# Reading a minibinder against RecX, one mutation at a time

The target is the regulatory protein RecX from Prevotellaceae, possibly one domain of it.

Target sequence: MKITDFNTAFQWASSRCARRETCRKDIETKLRDTELPASVAEAVVERLESEGFIDQARFARAFVHDKFEYDRWGRLKIAQALRLKGIDRKDIESALAETIDEEQYAETLRRLLRSKQQTLRFNPDDKREAYAASQKLLRFAASRGFEPHLVFEAVEQLSDE

Starting minibinder, the first template: MIEELLEELLEMLETSKNPKITAEAAEIYIEELFTYNNDGELSKEDFKYFRKEINKAADKMSK

Co-folded model of the target and the binder:
Amino acid sequence: MKITDFNTAFQWASSRCARRETCRKDIETKLRDTELPASVAEAVVERLESEGFIDQARFARAFVHDKFEYDRWGRLKIAQALRLKGIDRKDIESALAETIDEEQYAETLRRLLRSKQQTLRFNPDDKREAYAASQKLLRFAASRGFEPHLVFEAVEQLSDE
Amino acid sequence: MIEELLEELLEMLETSKNPKITAEAAEIYIEELFTYNNDGELSKEDFKYFRKEINKAADKMSK
Repeated sequence: MKITDFNTAFQWASSRCARRETCRKDIETKLRDTELPASVAEAVVERLESEGFIDQARFARAFVHDKFEYDRWGRLKIAQALRLKGIDRKDIESALAETIDEEQYAETLRRLLRSKQQTLRFNPDDKREAYAASQKLLRFAASRGFEPHLVFEAVEQLSDE
Repeated sequence: MIEELLEELLEMLETSKNPKITAEAAEIYIEELFTYNNDGELSKEDFKYFRKEINKAADKMSK
């Protein structure tokens, strides 16, 4: 399908939204790569939102679910990605709170750290090696966007085993 | 958000049984967040400030 006017752009975009939850910025980026005038692209996006094809809060919830469940990202990394997609702070906060179960979140972090620890091949009775391993676990969890209080607690628990 | 993270780290120091070890871990955590660069939210000056405040708090608790 060639995107040459409002109708073809709307047909393309609405079909895309029907297959996968899509945010406003993702559609805007795709339409920017066409020869559409900016005013037409904006009208398409406004129409998509008014008809419910785009809903930023709904997108945020789907995004949080996908990134936590399948990519095992922590909330800080998910929030950063949503900010880059132009999602408002309140929608980000609501999506995180509504979508992630706290007990499951803590268990996922613990499992990630245990799996990472097993790759480190260190002597747990050697205090210098154990400390170095803890530093690597902290870096790994921080890079995946998990909050400090959960990470410190989880790393401490693994060290006490 | 950056200030909230610092407050969280300082709170963990206040409840830590080993404040110097906890401060060292906090520096690692902040360094990793700086490396990921949240659109410049954490500057080199911010990192130095957080490190200084964390160490100051750890020294206070050891007294």

All structures and binding effects described here are computed predictions, and none has been measured.

## A26I

The first candidate carries one mutation, A26I, in the middle of the binder's second helix. What happens when this small side chain becomes a larger, branched one?

Result: The modelled interaction gets stronger, and A26I joins the template. Ala26 already packs against the target's Phe152, and Ile26 keeps that same partner. The likely reason is size, since isoleucine can offer the aromatic ring more nonpolar surface. The gain comes even though the binder's Thr22 loses its contact with Phe152 and its Glu32 loses a salt bridge with the target's Arg139.

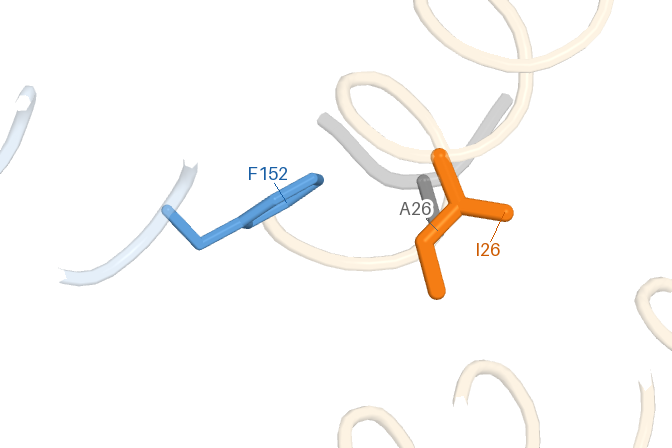
A26I on the binder, with the old side chain in gray, the new one in orange and the target's Phe152 in blue. Throughout, dashed lines are the polar contacts of just the one model drawn; only those that persist from model to model count as bonds in the text.

## E32M and D39E

The next candidate pairs E32M, on the second helix, with D39E, in the loop that follows it. One mutation removes a negative charge and the other keeps the charge on a longer side chain. Does the pair help?

Result: Predicted affinity decreases, so the template stays as it is. Glu32 lies against the target's Arg139, whereas Met32 touches Ala142 instead. At position 39, contact with the target's Leu84 gives way to packing and a salt bridge with Arg83. The whole pose also shifts, and the binder's Leu5 and Glu8 lose their contacts with Pro148. Those losses may outweigh the new salt bridge, but the two mutations cannot be judged separately.

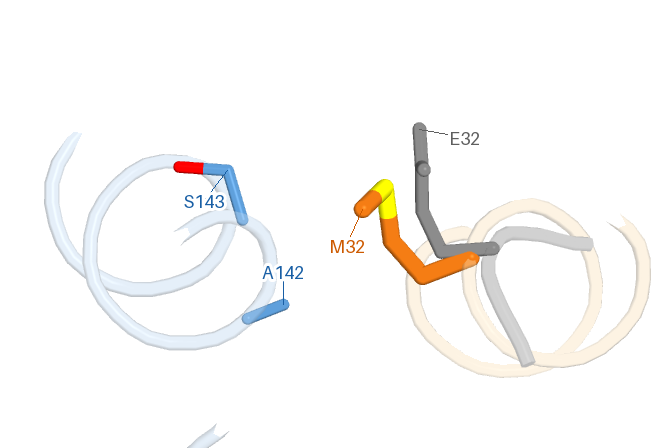
E32M on the binder, near the target's Ala142 and Ser143.

## E8D and L33D

Now E8D shortens an acidic side chain on the first helix, while L33D puts an acid in place of a leucine on the second. Can the interface absorb both?

Result: The pair is predicted to be strongly deleterious, and the template is kept. In the template, Glu8 packs on the target's Pro148 and His149 and hydrogen-bonds to His149, through both its backbone and its side chain. Leu33 packs on the target's Leu76. The candidate yields no pose reliable enough to read new contacts from. A charged group facing Leu76 is a plausible problem, though the shorter acid at position 8 could matter just as much.

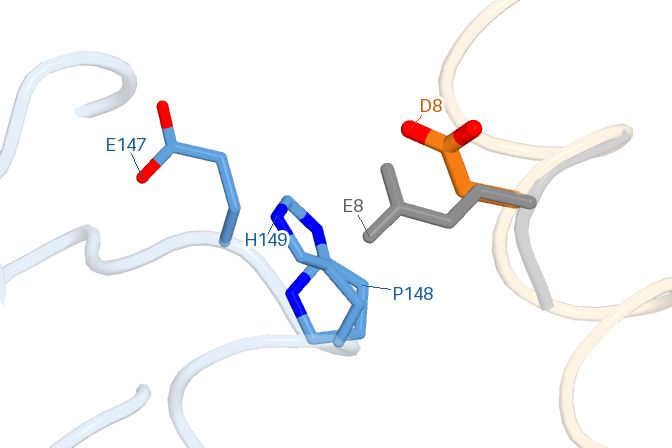
E8D on the binder, near the target's Glu147, Pro148 and His149.

## M12I and D39S

This candidate combines M12I, on the first helix, with D39S, in the loop after the second. The first swaps one nonpolar side chain for another, and the second removes a charge. What do they do together?

Result: Predicted affinity increases by a large margin, and both mutations enter the template. Yet the contact list becomes shorter. Met12 packs on the target's Pro148, His149 and Phe152, while Ile12 keeps only Pro148 and Phe152. Asp39 packs on Leu84, while Ser39 just grazes Gln80. The binder's Glu8 also loses its packing on His149. These contacts do not explain the gain, and nothing here shows which mutation supplies it.

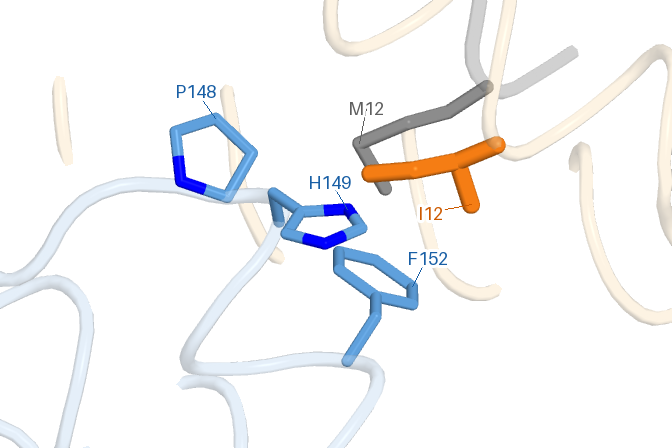
M12I on the binder, near the target's Pro148, His149 and Phe152.

## I21F

The single mutation I21F sits near the start of the second helix and replaces a branched aliphatic side chain with an aromatic one. Is the ring an advantage?

Result: No, the predicted effect is negative, and Ile21 stays in the template. Both versions make only marginal contact with the target's Tyr131, so the interface offers no clear explanation. Because the mutation is tested alone, the loss does at least belong to this position.

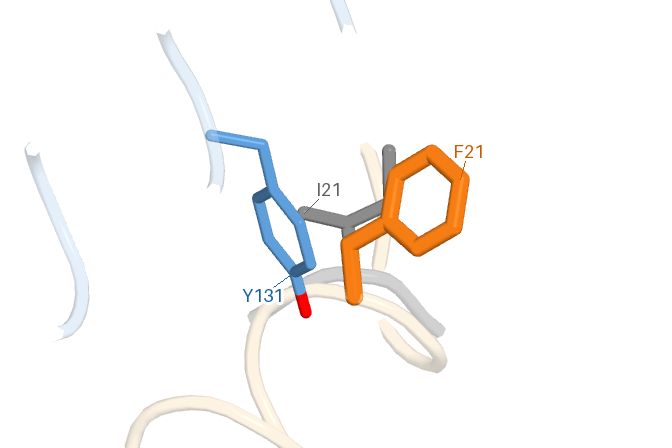
I21F on the binder, beside the target's Tyr131.

## E8R and L33V

Positions 8 and 33 return with different replacements. E8R reverses the charge on the first helix, and L33V trims a nonpolar side chain on the second. How does the template take them?

Result: The modelled interaction gets much weaker, and neither mutation is carried forward. Glu8 packs on the target's Pro148 and hydrogen-bonds to the backbone of His149, but Arg8 only skims those two residues. Leu33 packs on Leu76 and Ala142, while Val33 finds no lasting partner. Valine's smaller size may leave it short of the target. The binder's Ile21 gains packing on Tyr131, but its Glu41 loses packing on Arg83.

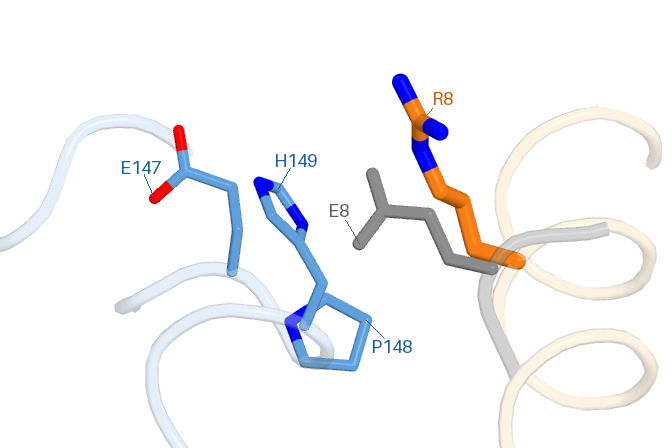
E8R on the binder, near the target's Glu147, Pro148 and His149.

## A25L

A25L enlarges a small residue on the second helix, right beside the Ile26 already in the template. Does extra nonpolar bulk pay off here too?

Result: It is predicted to be neutral, so the template keeps Ala25. The alanine packs on the target's Phe152 alone. Leu25 holds that contact and adds Tyr131 and Leu138, and the binder's Ile21 also begins to pack on Tyr131. The longer contact list brings no predicted benefit, and the contacts do not say what offsets it.

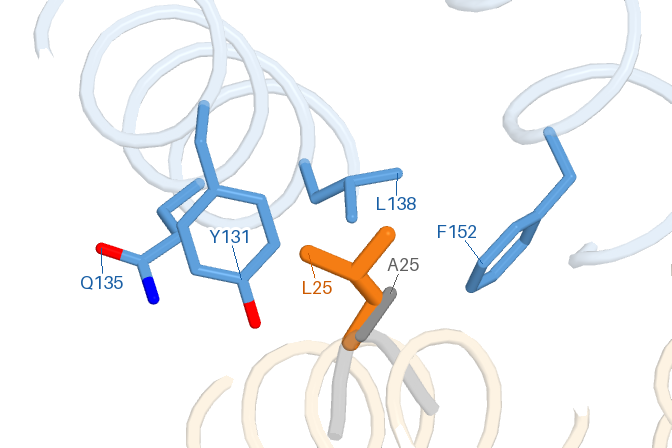
A25L on the binder, near the target's Tyr131, Gln135, Leu138 and Phe152.

## M1L and E32Y

Here M1L makes a mild change in the loop at the binder's start, while E32Y places a large aromatic residue on the second helix. Is the combination tolerated?

Result: Predicted affinity drops sharply, and the template is unchanged. Before the mutations, Met1 packs on the target's Leu76, and Glu32 packs on Arg139, Ala142 and Ser143. Afterwards the model settles on no dependable pose, so the new contacts cannot be described. Tyrosine's bulk may fit poorly at position 32, but the change at position 1 is not ruled out.

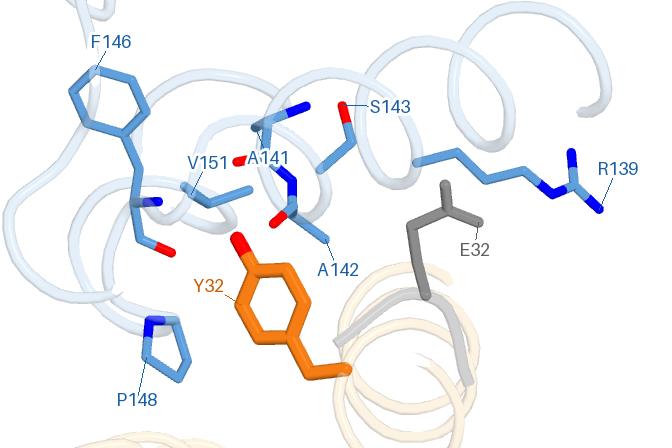
E32Y on the binder, near target residues including Arg139, Ala142 and Ser143.

## L5S and L9M

Two leucines on the first helix change together. L5S introduces a small polar side chain, and L9M keeps a nonpolar one. What becomes of this face of the binder?

Result: The pair is predicted to be deleterious, and both leucines remain in the template. All four side chains, old and new, touch the target's Pro148. Serine probably offers that proline less nonpolar surface than leucine does. Elsewhere the binder's Glu4 gains a salt bridge with Arg89, and its Ile28 and Tyr29 gain packing on Leu138. Against that, Tyr29 loses Phe152 and Leu33 loses Leu76.

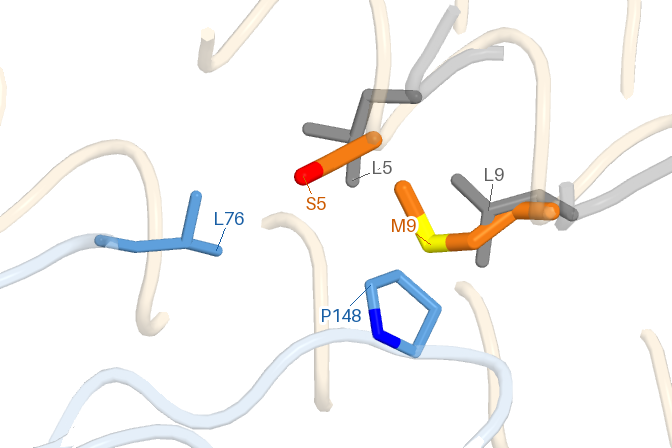
L5S and L9M on the binder, near the target's Leu76 and Pro148.

## E8Q and G40S

Position 8 comes up again, this time as E8Q, which removes the charge but nearly preserves the size. It is joined by G40S in the loop after the second helix. Does a neutral side chain suit the first helix?

Result: The predicted effect is positive, and both mutations join the template. Gln8 keeps the hydrogen bond to the backbone of the target's His149 and packs on Pro148 as Glu8 does, while adding packing on His149. An uncharged, similarly sized side chain seems compatible with this spot. Gly40 barely reaches Gln80, and Ser40 has no steady contact, although neighbouring Ser39 now packs on Gln80. The share owed to each mutation remains unknown.

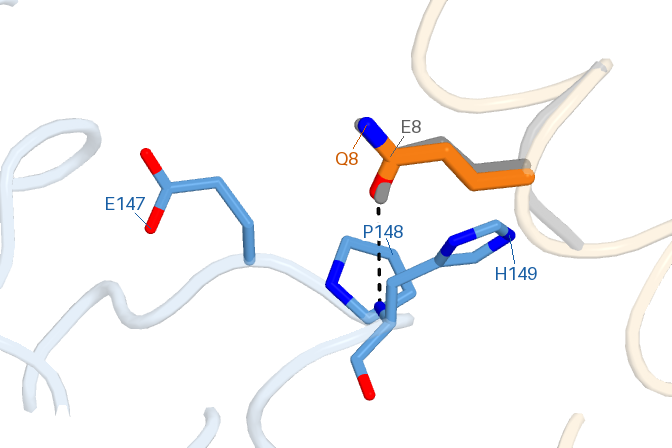
E8Q on the binder, near the target's Glu147, Pro148 and His149.

## L9Q and Y29L

This candidate makes the first helix more polar with L9Q and removes an aromatic ring from the second with Y29L. Can the interface do without them?

Result: The modelled interaction becomes far weaker, so the template keeps Leu9 and Tyr29. Leu9 packs on the target's Pro148. Tyr29 is a much busier residue, packing on Ala142, Pro148, Val151 and Phe152 and hydrogen-bonding to the backbone of Phe146. No trustworthy pose emerges for the candidate. Losing the aromatic ring may be costly, but the polar glutamine at position 9 could also contribute.

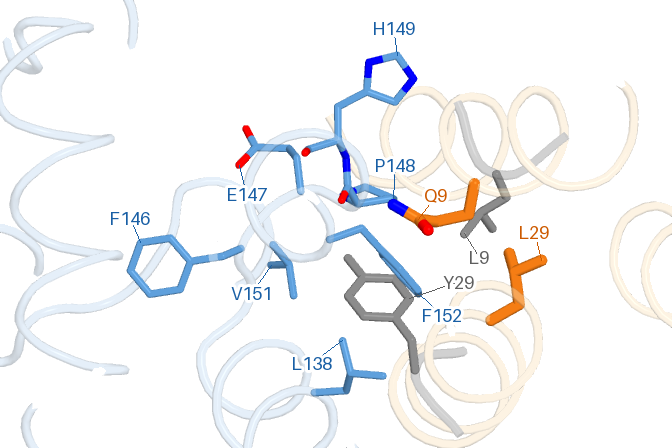
L9Q and Y29L on the binder, near target residues including Phe146, Pro148, Val151 and Phe152.

## Y29F and E32A

Y29F keeps the ring at position 29 but drops its hydroxyl, and E32A cuts back a charged side chain one turn further along the same helix. How much do those polar groups matter?

Result: Predicted affinity is about the same, and the template does not change. Phe29 retains all four packing partners of Tyr29 and loses only the hydrogen bond to the backbone of the target's Phe146. Ala32 still packs on Arg139 but gives up the salt bridge there, along with Ala142 and Ser143. The ring may therefore count for more than the hydroxyl, though opposing effects from the two mutations could also cancel.

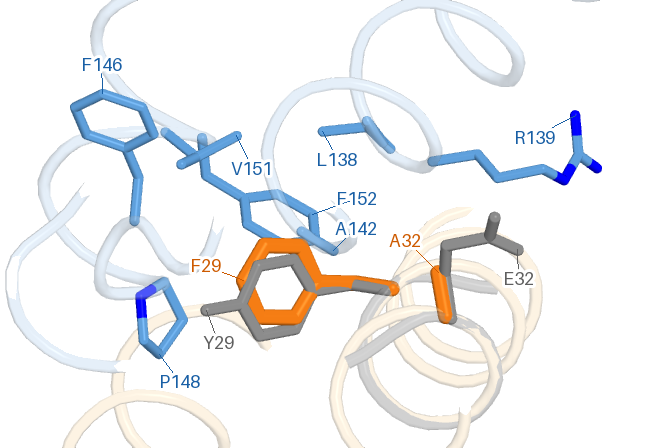
Y29F and E32A on the binder, near target residues including Arg139, Phe146, Pro148 and Phe152.

## I28Y and Y36W

Two positions on the second helix now receive larger aromatic residues, through I28Y and Y36W. Does the added reach strengthen the complex?

Result: The pair is predicted to be deleterious, and the template stands. Tyr28 touches the target's Gln135 and Arg139, just as Ile28 does. Trp36 expands from Ser143 alone to Leu76, Lys77, Gln80, Ser143 and Gly145, and hydrogen-bonds to the backbone of Ala142. Meanwhile the binder's Asn37 loses its own hydrogen bond to that backbone, Ser39 loses Gln80 and Glu41 loses packing on Arg83. The large side chain may disturb its neighbours, but the contacts do not settle the matter.

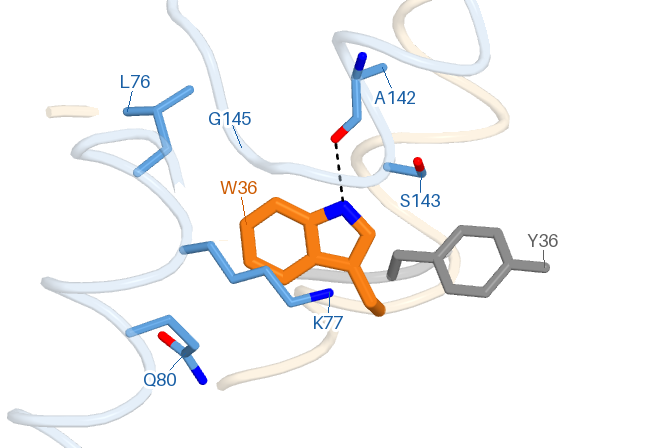
Y36W on the binder, near the target's Leu76, Lys77, Gln80, Ala142, Ser143 and Gly145.

## A25L on the current template

A25L returns, now alongside Gln8 and Ser40. Does the changed background alter its effect?

Result: The mutation is again predicted to be neutral, and Ala25 is retained. Leu25 once more adds the target's Tyr131 and Leu138 to the existing contact with Phe152. As before, additional packing does not translate into a stronger predicted interaction.

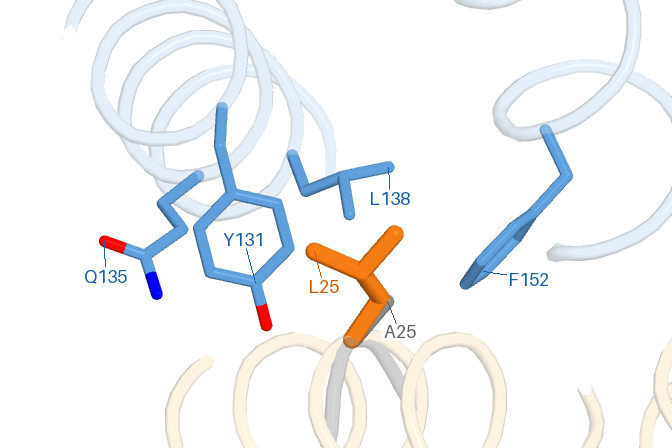
A25L on the binder, near the target's Tyr131, Gln135, Leu138 and Phe152.

## E24R and A25G

Next come two neighbours on the second helix: E24R reverses a charge, and A25G removes a side chain. What does this stretch require?

Result: The modelled interaction gets weaker, and neither mutation is kept. Glu24 hydrogen-bonds to the target's Tyr131, whereas Arg24 merely brushes Tyr131 and Gln135. Ala25 packs on Phe152, but Gly25 makes only faint contact with Leu138 and Phe152, as expected when a side chain is lost. On the first helix, the binder's Leu5 loses Leu76, and Gln8 loses both its packing on His149 and its hydrogen bond to that residue's backbone.

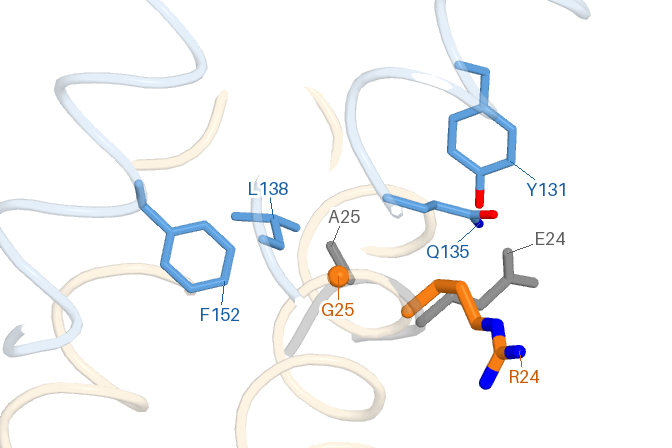
E24R and A25G on the binder, near the target's Tyr131, Gln135, Leu138 and Phe152.

## L5I and A25F

L5I changes the shape of a nonpolar side chain on the first helix, while A25F puts a large ring on the second. Will the two helices still sit well on the target?

Result: Predicted affinity decreases greatly, and the template is retained. Leu5 packs on the target's Leu76 and Pro148, but Ile5 packs on Gln80 instead. Phe25 gathers Ala142, Glu147, Pro148, Val151 and Phe152. Elsewhere, the binder's Ile21 loses Tyr131, Leu33 loses Leu76, and Asn37 loses its hydrogen bond to the backbone of Ala142. Phenylalanine's bulk may force this rearrangement, although L5I could contribute as well.

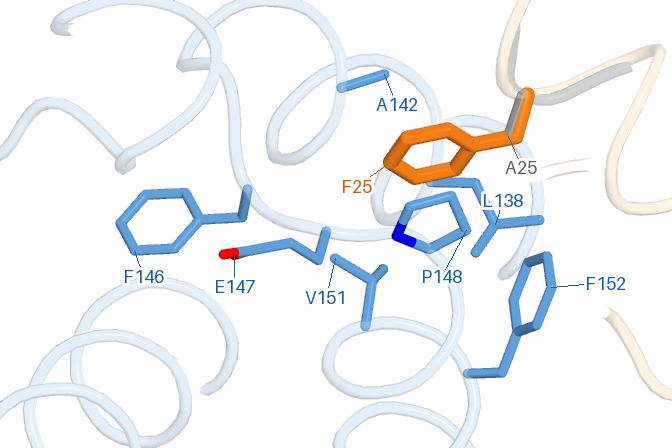
A25F on the binder, near target residues including Ala142, Pro148, Val151 and Phe152.

## The best design

The best design is the template that has stood since E8Q and G40S were added. It differs from the start by E8Q, M12I, A26I, D39S and G40S, and its predicted affinity is far higher.

Final design: MIEELLEQLLEILETSKNPKITAEAIEIYIEELFTYNNSSELSKEDFKYFRKEINKAADKMSK

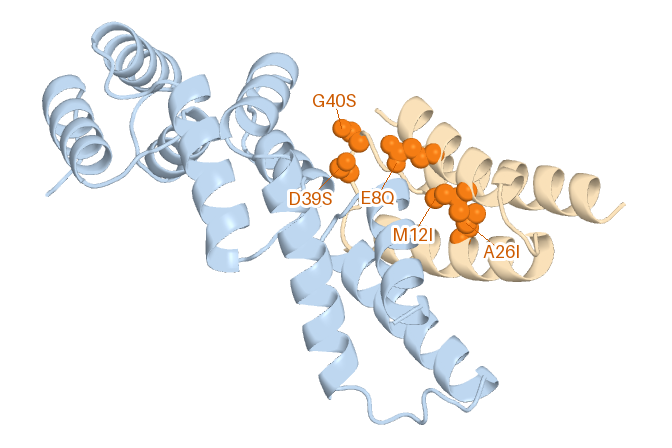
The whole final complex, with the target in pale blue, the binder in pale orange and the side chains that differ from the start shown as orange spheres.

## What this target wants from a binder

The predictions favor a nonpolar surface against the target's Pro148 and Phe152. Leu5, Leu9 and Ile12 supply it from the first helix, with Ala25 and Ile26 on the second. The clearest lesson is at position 26, where isoleucine alone improves on alanine. Position 25 gains nothing from leucine, and both glycine and phenylalanine there appear in weaker pairs. At position 21, isoleucine is preferred to phenylalanine, also in a test of one mutation.

Position 29 appears to need an aromatic ring: phenylalanine occurs in a neutral pair, leucine in a very poor one. Position 8 seems to suit a neutral, hydrogen-bonding glutamine near His149, since aspartate and arginine both occur in much weaker pairs. Leu33, near Leu76, is best left as a full-sized nonpolar residue, because aspartate and valine fare badly in combination.

Other positions are less certain. Glu32 can meet Arg139, yet alanine is tolerated in a neutral pair, while methionine and tyrosine appear in losing ones. Glu24 is a sensible choice beside Tyr131, and serines at positions 39 and 40 accompany gains without being proven to cause them.

What to avoid, then, is polar or charged replacement of the nonpolar contacts, and bulk added simply to touch more of the target. Leu25, Phe25 and Trp36 all reach more target residues, and none of the candidates carrying them is predicted to bind better.